The target is hydrogenase maturation factor HoxQ from Rhodovulum sp. P5.

Target sequence: MVLSLLAELARHLDHLALTGEPAAIDLRSLPITPQGRERLEATLGRGEVTATIQSGGRSEVAETAYPGLWWVRHLGAGDRLLTERLEIATVPEALAAAPADIAAASARLAATLNALSEGEETHVTS

Starting antibody Fv, numbered sequentially along each chain: VH: EVQLVQSGAEVKKPGASVKVSCKASGFFFTSGYTHWVRQRPGQGLEWIGWIDSSDGKTMFDPKFQGKARITVDASISTAYLELSRLRSDDTAVYYCSRSLLAYWGQGTLVTVSS VL: AVVMTQTPLSLPVTLGQPASISCKSSQSLLDGDDPAILNWFQQRPGQSPKRLIYLVSNRSSGVPDRFSGSGSGTDFTLKISRVEAEDLGVYYCWQGLNDQGTFGQGTKLEIK

Here is the predicted structure of the unmutated complex.
């Protein structure tokens, strides 16, 4: 299992390098044993980047020793593991700002700039 | 950066219990094995067992079955080794380790003396 | 349970010369198509063990290329192509077949 999974990861990483096309592998959907997961983790190693995202739960993102290959976990209540996957991408989806959010943020910042340029007044009664 | 930081040295009397902690910092605590390893003075390494942080399942070397307990508190990224009915030959340095023994704690000296 | 037998238990060396340490398991460590869980460790006096080699032949990050591992089945070898002063200490093999673990007895590498 582990060698075949590594081979698939290698193909995805090559595809990312050539085309920019991302991929992901859901480890919870695979018949991987705990020992197999341990072998996989040891082989992929660790890179320089980690992130924790706090929202309605907790997400953990860690770069492997292979740039473009990311370990991504989503945790629920009591830190119960809900999902675990390997993402093959320049930046994992969980860390990327969505285009709609960027557009909204641009509009908000423009409004803030406009208010500041006009000498925005503080509310004295509200 | 992955770091394993263990609790401080312990001095115990025979018959007591001890609980050693191993706090992980960095990614991957919620999956994978935390291993515990013993080294008695002047002797080699002895594997005690592991705990799978994801579900709390454990495995032990038979000579530690019933002597050692391994638990986790995932909310603080910490694994524990508890030794019961301590004897003088339980005097040793106890290590935690993760990721197929790639990362090691600094060790915890447990001294059992009357 | 799997027993790991290291030879020699003491290995006097001359700096600059090669060294070889053997580990034999009481049963085959073959595990289907997956790499055998057979690791090598170095322990310097007063320090925690340091993993040198994992899954038979893979060097851990930061380990010099003068260290190499090989073997299959029941017979495994750690080689140091040229021993340096920093290599002195005790070396252990470890196996992880069937979610269990066993260390070898250790091999003390010391100056002749």
């Amino acid at each position: 299992m582990v060698l075949s999974l590594l081979a698939e990861l290698a193909r995805h990483l090559d595809h990312l390098a050539l085309t920019g096309e991302p991929a992901a592998i859901d480890l919870r959907s695979l018949p991987i044993t705990p020992q197999g997961r341990e072998r996989l983790e040891a082989t992929l190693g660790r890179g320089e980047v980690t992130a924790t995202i706090q929202s309605g739960g907790r997400s953990e993102v860690a770069e492997t020793a292979y740039p473009g290959l990311w370990w991504v976990r989503h945790l629920g209540a009591g830190d119960r593991l809900l999902t675990e996957r390997l993402e093959i991408a320049t930046v994992p989806e969980a860390l990327a700002a969505a285009p709609a959010d960027i557009a909204a943020a641009s509009a908000r910042l423009a409004a803030t700039l406009n208010a500041l340029s006009e000498g925005e007044e503080t509310h004295v009664t509200s | 950066e992955v770091q394993l930081v263990q609790s401080g040295a312990e001095v115990k009397k025979p018959g007591a219990s001890v609980k050693v902690s191993c706090k992980a910092s960095g990614f991957f605590f919620t999956s994978g094995y935390t291993h515990w390893v013993r080294q008695r003075p002047g002797q080699g390494l002895e594997w005690i067992g592991w705990i799978d942080s994801s579900d709390g399942k454990t495995m032990f070397d038979p000579k530690f079955q019933g002597k050692a307990r391994i638990t986790v508190d995932a909310s603080i990224s910490t694994a524990y080794l508890e030794l019961s009915r301590l004897r003088s030959d339980d005097t040793a340095v106890y290590y935690c380790s993760r990721s197929l023994l790639a990362y090691w704690g600094q060790g915890t000296l447990v001294t059992v003396s009357s | 349970a799997v027993v790991m037998t290291q030879t020699p238990l003491s290995l006097p060396v001359t700096l600059g010369q090669p060294a070889s340490i053997s580990c034999k398991s009481s049963q085959s460590l073959l595990d289907g198509d997956d790499p055998a869980i057979l690791n090598w460790f170095q322990q310097r006096p007063g320090q925690s063990p340091k993993r040198l080699i994992y899954l038979v032949s893979n060097r851990s990050s930061g380990v010099p290329d003068r260290f190499s591992g090989s073997g299959s089945g029941t017979d495994f070898t750690l080689k140091i192509s040229r021993v340096e002063a920093e290599d002195l200490g005790v070396y252990y093999c470890w196996q992880g077949l069937n979610d269990q673990g066993t260390f070898g007895q250790g091999t003390k590498l010391e100056i002749k």

All structures and binding effects here are computed predictions, not laboratory measurements.

## Candidate 1

Problem: VL Q100, in CDR-L3, has no lasting contact with the target. What does Q100M do?

Solution: The replacement is predicted to be harmless but no help, and the starting design remains the running best. Methionine also stays clear of the target, which probably explains the tie.

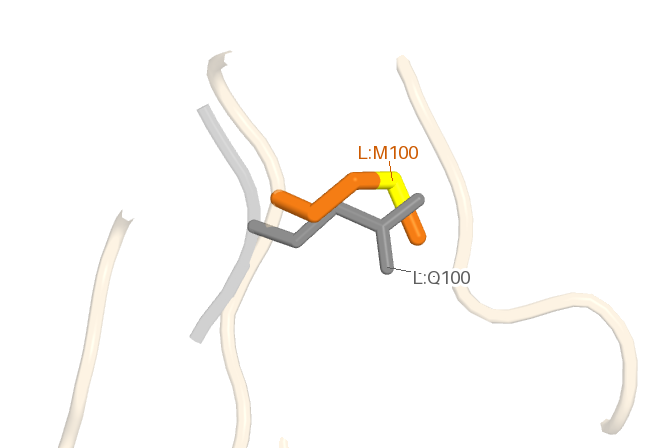
VL Q100M, with the old side chain in gray and the new in orange; target residues, blue in the close-ups, are too distant to appear here. Here and below, any dashes link polar atoms that lie close in one sampled model; the text counts only contacts that most of the models share.

## Candidate 2

Problem: VL D31, in CDR-L1, forms a salt bridge with R39 on a target helix. How does D31H fare?

Solution: Computed binding goes down, and the replacement is dropped. Histidine only grazes R39 and has no negative charge to pair with it, a likely cause of the decline.

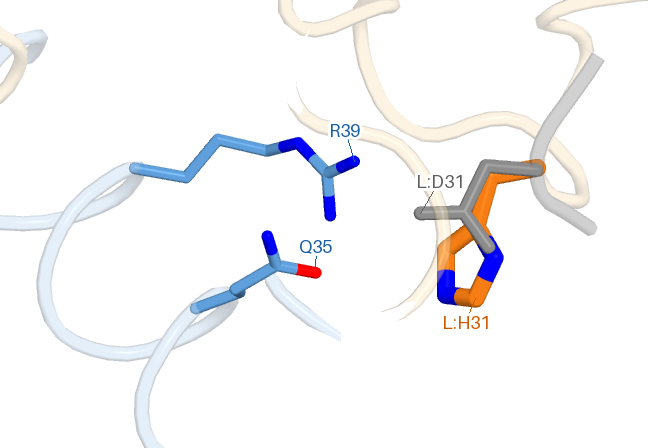
VL D31H with target Q35 and R39.

## Candidate 3

Problem: VL D31Q puts a neutral amide in place of the same aspartate, the partner of target R39. What follows?

Solution: Predicted affinity falls sharply, so D31 stays. The complex cannot be modelled reliably, leaving the new contacts unknown, but losing the charge is again a plausible reason.

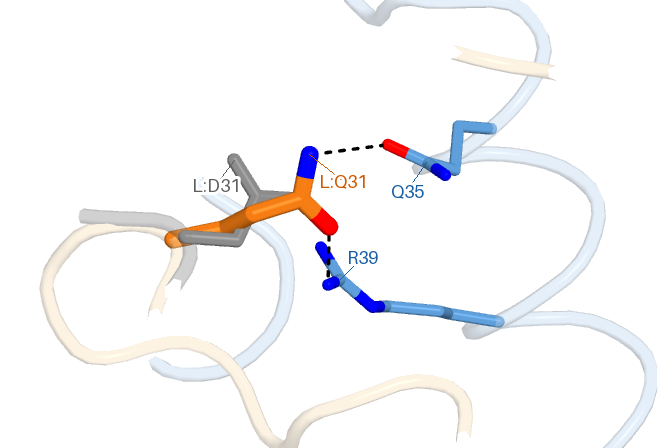
VL D31Q beside target Q35 and R39.

## Candidate 4

Problem: VH T30, in CDR-H1, rests against L75 on a target strand. What is the effect of T30A?

Solution: This candidate is superior by the score and becomes the running best. Alanine merely brushes target L75 and D79. Nearby, VH F28 trades target A62 and W71 for E60 and L75, and the VH G26 backbone gains a hydrogen bond to target R46. The smaller residue may let the loop settle more comfortably.

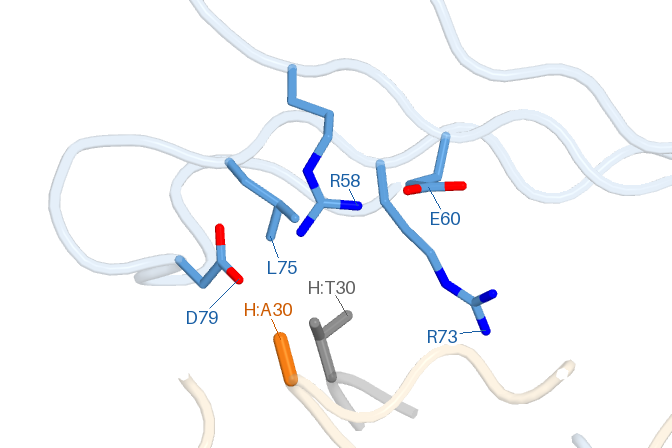
VH T30A among target R58, E60, R73, L75 and D79.

## Candidate 5

Problem: VH G32, in CDR-H1, lightly touches target R37. How does G32P compare with the running best?

Solution: The calculation disfavors it, and glycine is kept. Proline makes similarly faint contact, but the binder shifts. Although hydrogen bonds form elsewhere, VH S31 loses its bond to target R37, and VH F28 leaves target L75 and L81. Proline's constrained backbone probably distorts the loop.

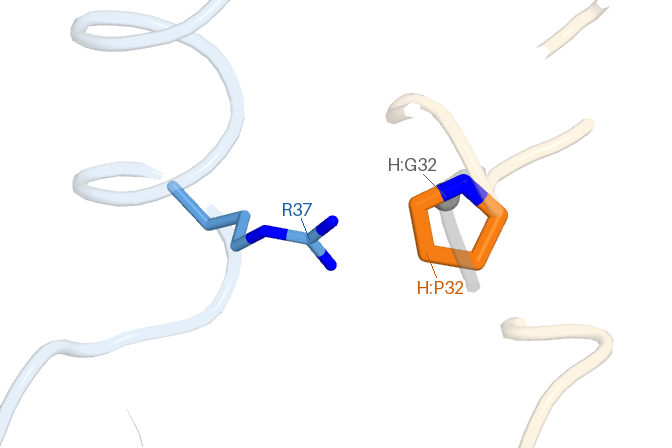
VH G32P near target R37.

## Candidate 6

Problem: VL D34, in CDR-L1, hydrogen-bonds to the backbone of target V2 and L3 and lies against V2 and R39. What happens with D34I?

Solution: Predicted affinity falls, and the running best is unchanged. Isoleucine only skims target L3 and R39. Its hydrocarbon side chain cannot accept hydrogen bonds from the exposed backbone at the start of a helix, which likely accounts for the loss.

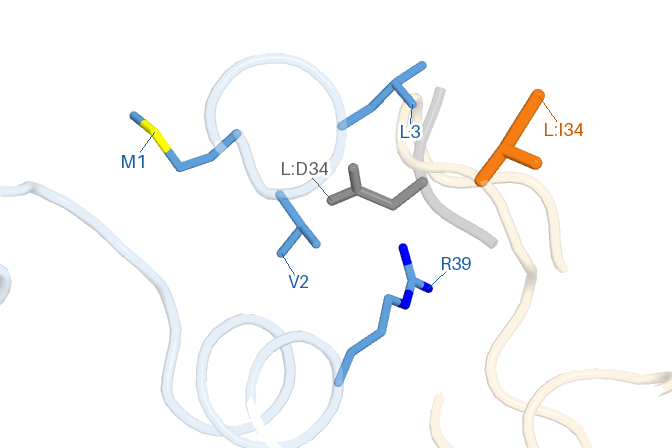
VL D34I with target M1, V2, L3 and R39.

## Candidate 7

Problem: VL D99, in CDR-L3, sits against target Q35. What comes of removing its side chain with D99G?

Solution: Computed binding goes up, and D99G joins VH T30A in the running best. Glycine scarcely meets Q35, and VL G96 loses its backbone hydrogen bond to that residue. However, VH S31 and H35 gain hydrogen bonds to target E84 and E38, respectively, and VH Y33 reaches target R37. Less bulk or more flexibility may help VH seat itself.

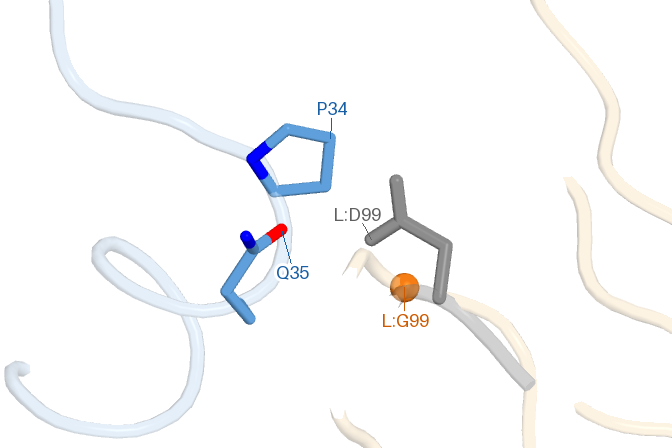
VL D99G beside target P34 and Q35.

## Candidate 8

Problem: VL P35, in CDR-L1, contacts target L3 and R39, and its backbone hydrogen-bonds to R39. How does P35L perform?

Solution: It is predicted to be very harmful and is discarded. Leucine keeps the same contacts, while VH L100 loses its backbone hydrogen bond to target E38. These changes hardly explain so large a drop; proline may be holding the loop in shape.

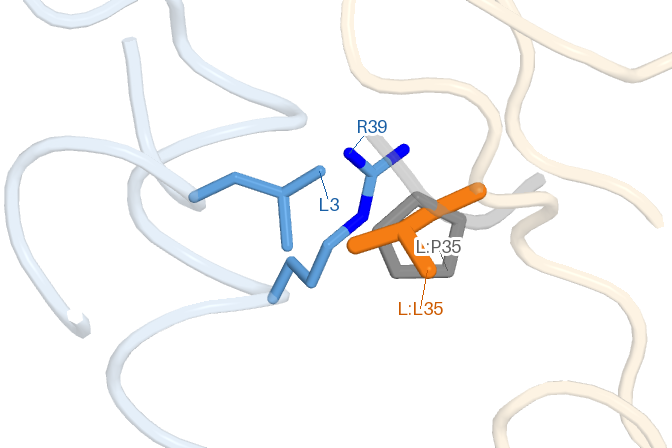
VL P35L against target L3 and R39.

## Candidate 9

Problem: VL D31L swaps the aspartate paired with target R39 for a hydrophobic residue of similar shape. What is the result?

Solution: The candidate is far inferior by the score and is set aside. No trustworthy binding arrangement emerges. As with histidine and glutamine, the missing negative charge is the likely problem.

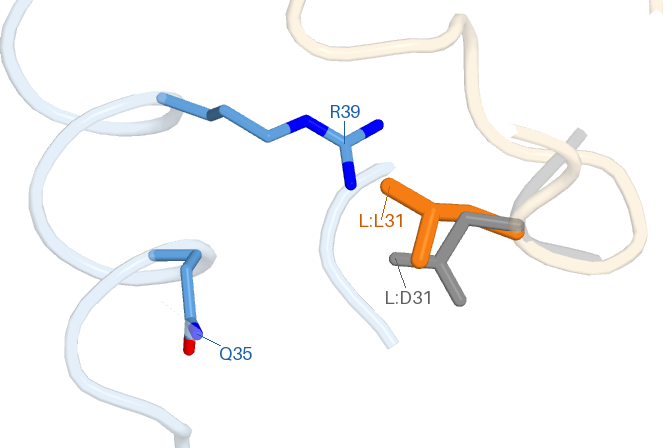
VL D31L near target Q35 and R39.

## Candidate 10

Problem: VL G99 now makes only glancing contact with target Q35. What does G99N change?

Solution: Computed binding goes down steeply, so glycine remains. Asparagine lies against target P34 and Q35 and hydrogen-bonds to the Q35 backbone. Yet VH F28 loses target L75 and L81, and VL P35 loses side-chain contact with target R39. Both aspartate and neutral asparagine trail glycine, suggesting that room or backbone freedom matters here more than added contacts.

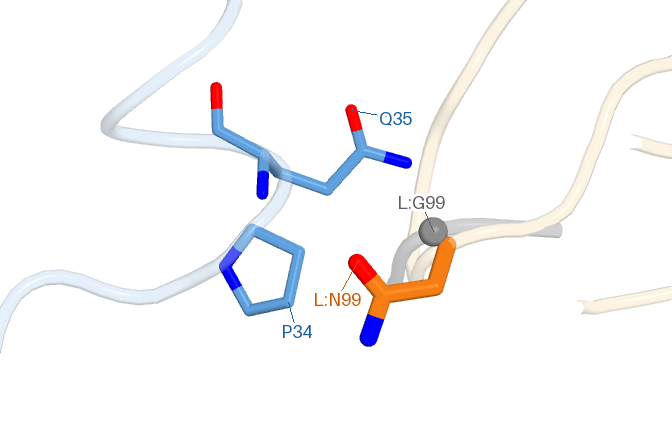
VL G99N with target P34 and Q35.

## Candidate 11

Problem: VL D31E lengthens the side chain that bridges to target R39 while keeping its charge. How does it rank?

Solution: The calculation disfavors it, and aspartate is retained. Glutamate keeps the salt bridge and adds a hydrogen bond to target Q35, but VH F28 slips off target L75 and L81, and VH L100 loses its backbone bond to target E38. Taken together, the variants at this position suggest that both charge and short reach matter.

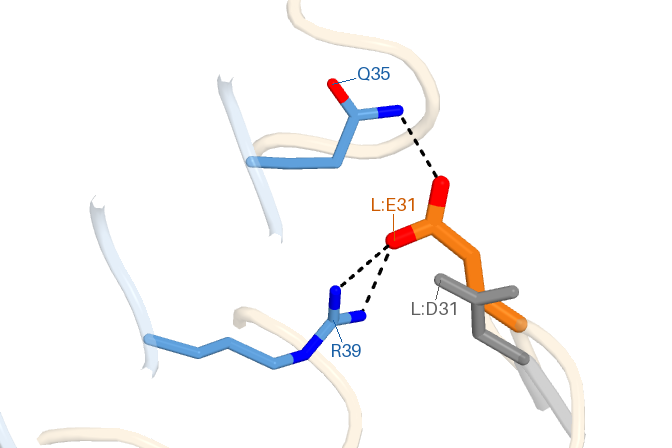
VL D31E alongside target Q35 and R39.

## Candidate 12

Problem: VL G96, in CDR-L3, has only marginal contact with target Q35. What happens when G96Y introduces an aromatic ring?

Solution: Predicted affinity rises, and G96Y is carried forward in the running best. Tyrosine lies against target Q35 and E38 and hydrogen-bonds to E38, while VL D31 gains a hydrogen bond to Q35. The ring probably fills spare space and brings its hydroxyl to a suitable acceptor.

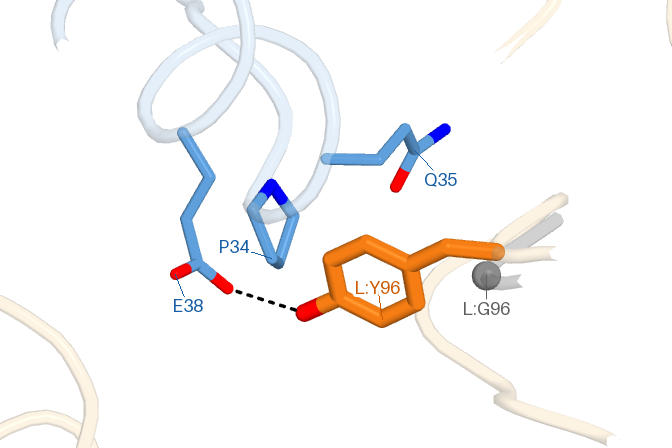
VL G96Y with target P34, Q35 and E38.

## Candidate 13

Problem: VL I37, in CDR-L1, nestles against target Q35 and R39. What does shortening it with I37V do?

Solution: Computed binding is essentially unchanged, and the running best keeps isoleucine. Valine loses Q35 and just reaches R39, so the extra carbon seems to contribute little.

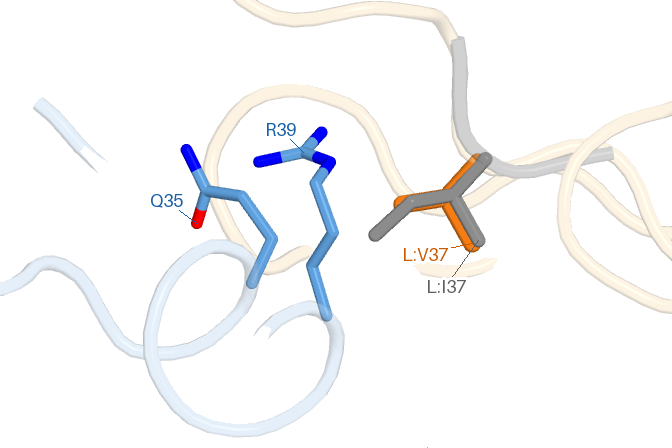
VL I37V near target Q35 and R39.

## Candidate 14

Problem: VH Y33, in CDR-H1, lies across target P34, R37 and E38. How does Y33R fare?

Solution: It is strongly disfavored by the calculation and is not kept. Arginine forms a salt bridge with E38 but gives up the ring's packing. VH S31 and H35 lose their hydrogen bonds to target E84 and E38, and VH W50 loses target P34. The new charge pair apparently cannot replace a broad aromatic surface, and target R37 may also repel the arginine.

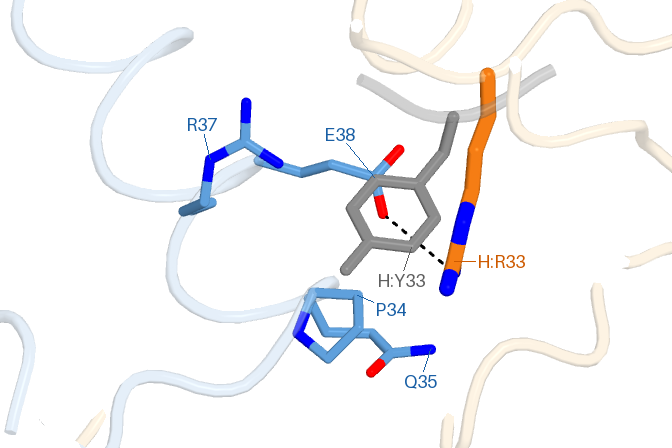
VH Y33R among target P34, Q35, R37 and E38.

## Candidate 15

Problem: VH K57, in CDR-H2, makes no persistent target contact. What does reversing its charge with K57E do?

Solution: The two designs are about level by the score, so lysine stays. Glutamate does not engage the target either, and charge here probably matters little.

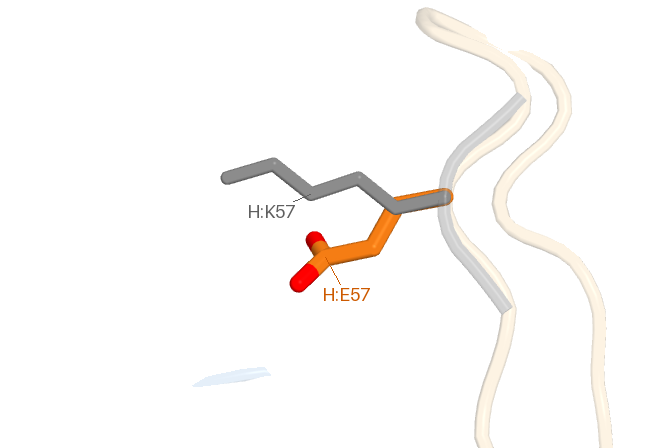
VH K57E, with no target residue near enough to be drawn.

## What the predictions favor

The overall best is candidate 12, carrying VH T30A and VL G96Y/D99G. Its predicted affinity is far above that of the starting design, and its interface is modelled with confidence.

Final sequence: VH: EVQLVQSGAEVKKPGASVKVSCKASGFFFASGYTHWVRQRPGQGLEWIGWIDSSDGKTMFDPKFQGKARITVDASISTAYLELSRLRSDDTAVYYCSRSLLAYWGQGTLVTVSS VL: AVVMTQTPLSLPVTLGQPASISCKSSQSLLDGDDPAILNWFQQRPGQSPKRLIYLVSNRSSGVPDRFSGSGSGTDFTLKISRVEAEDLGVYYCWQYLNGQGTFGQGTKLEIK

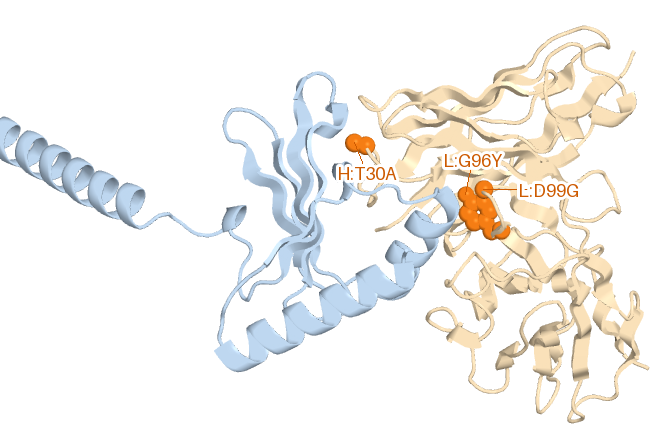
The whole final complex, with the target in pale blue, the binder in pale orange and the side chains that differ from the start as orange spheres.

The modelled interface centers on the target helix bearing P34, Q35, R37, E38 and R39. Around R39, the predictions favor short acidic side chains at VL 31 and 34, the latter also bonding to the backbone of target V2 and L3, with proline at VL 35. Along P34 to E38, they favor tyrosine at VH 33 and VL 96, supported by hydrogen bonds to E38 from VH H35 and the VH L100 backbone.

On the neighboring target strands, VH F28 covers E60, R73, L75 and L81, while VH S31 links target E84 and R37, though neither binder residue is itself varied. Small residues are favored at VH 30 (alanine) and at VH 32 and VL 99 (glycine).

The predictions argue against neutralizing or lengthening VL D31, making VL D34 hydrophobic, putting leucine at VL 35 or proline at VH 32, adding bulk at VL 99, and trading the ring of VH Y33 for a positive charge. A new hydrogen bond or salt bridge does not ensure better computed binding when the surrounding contacts suffer.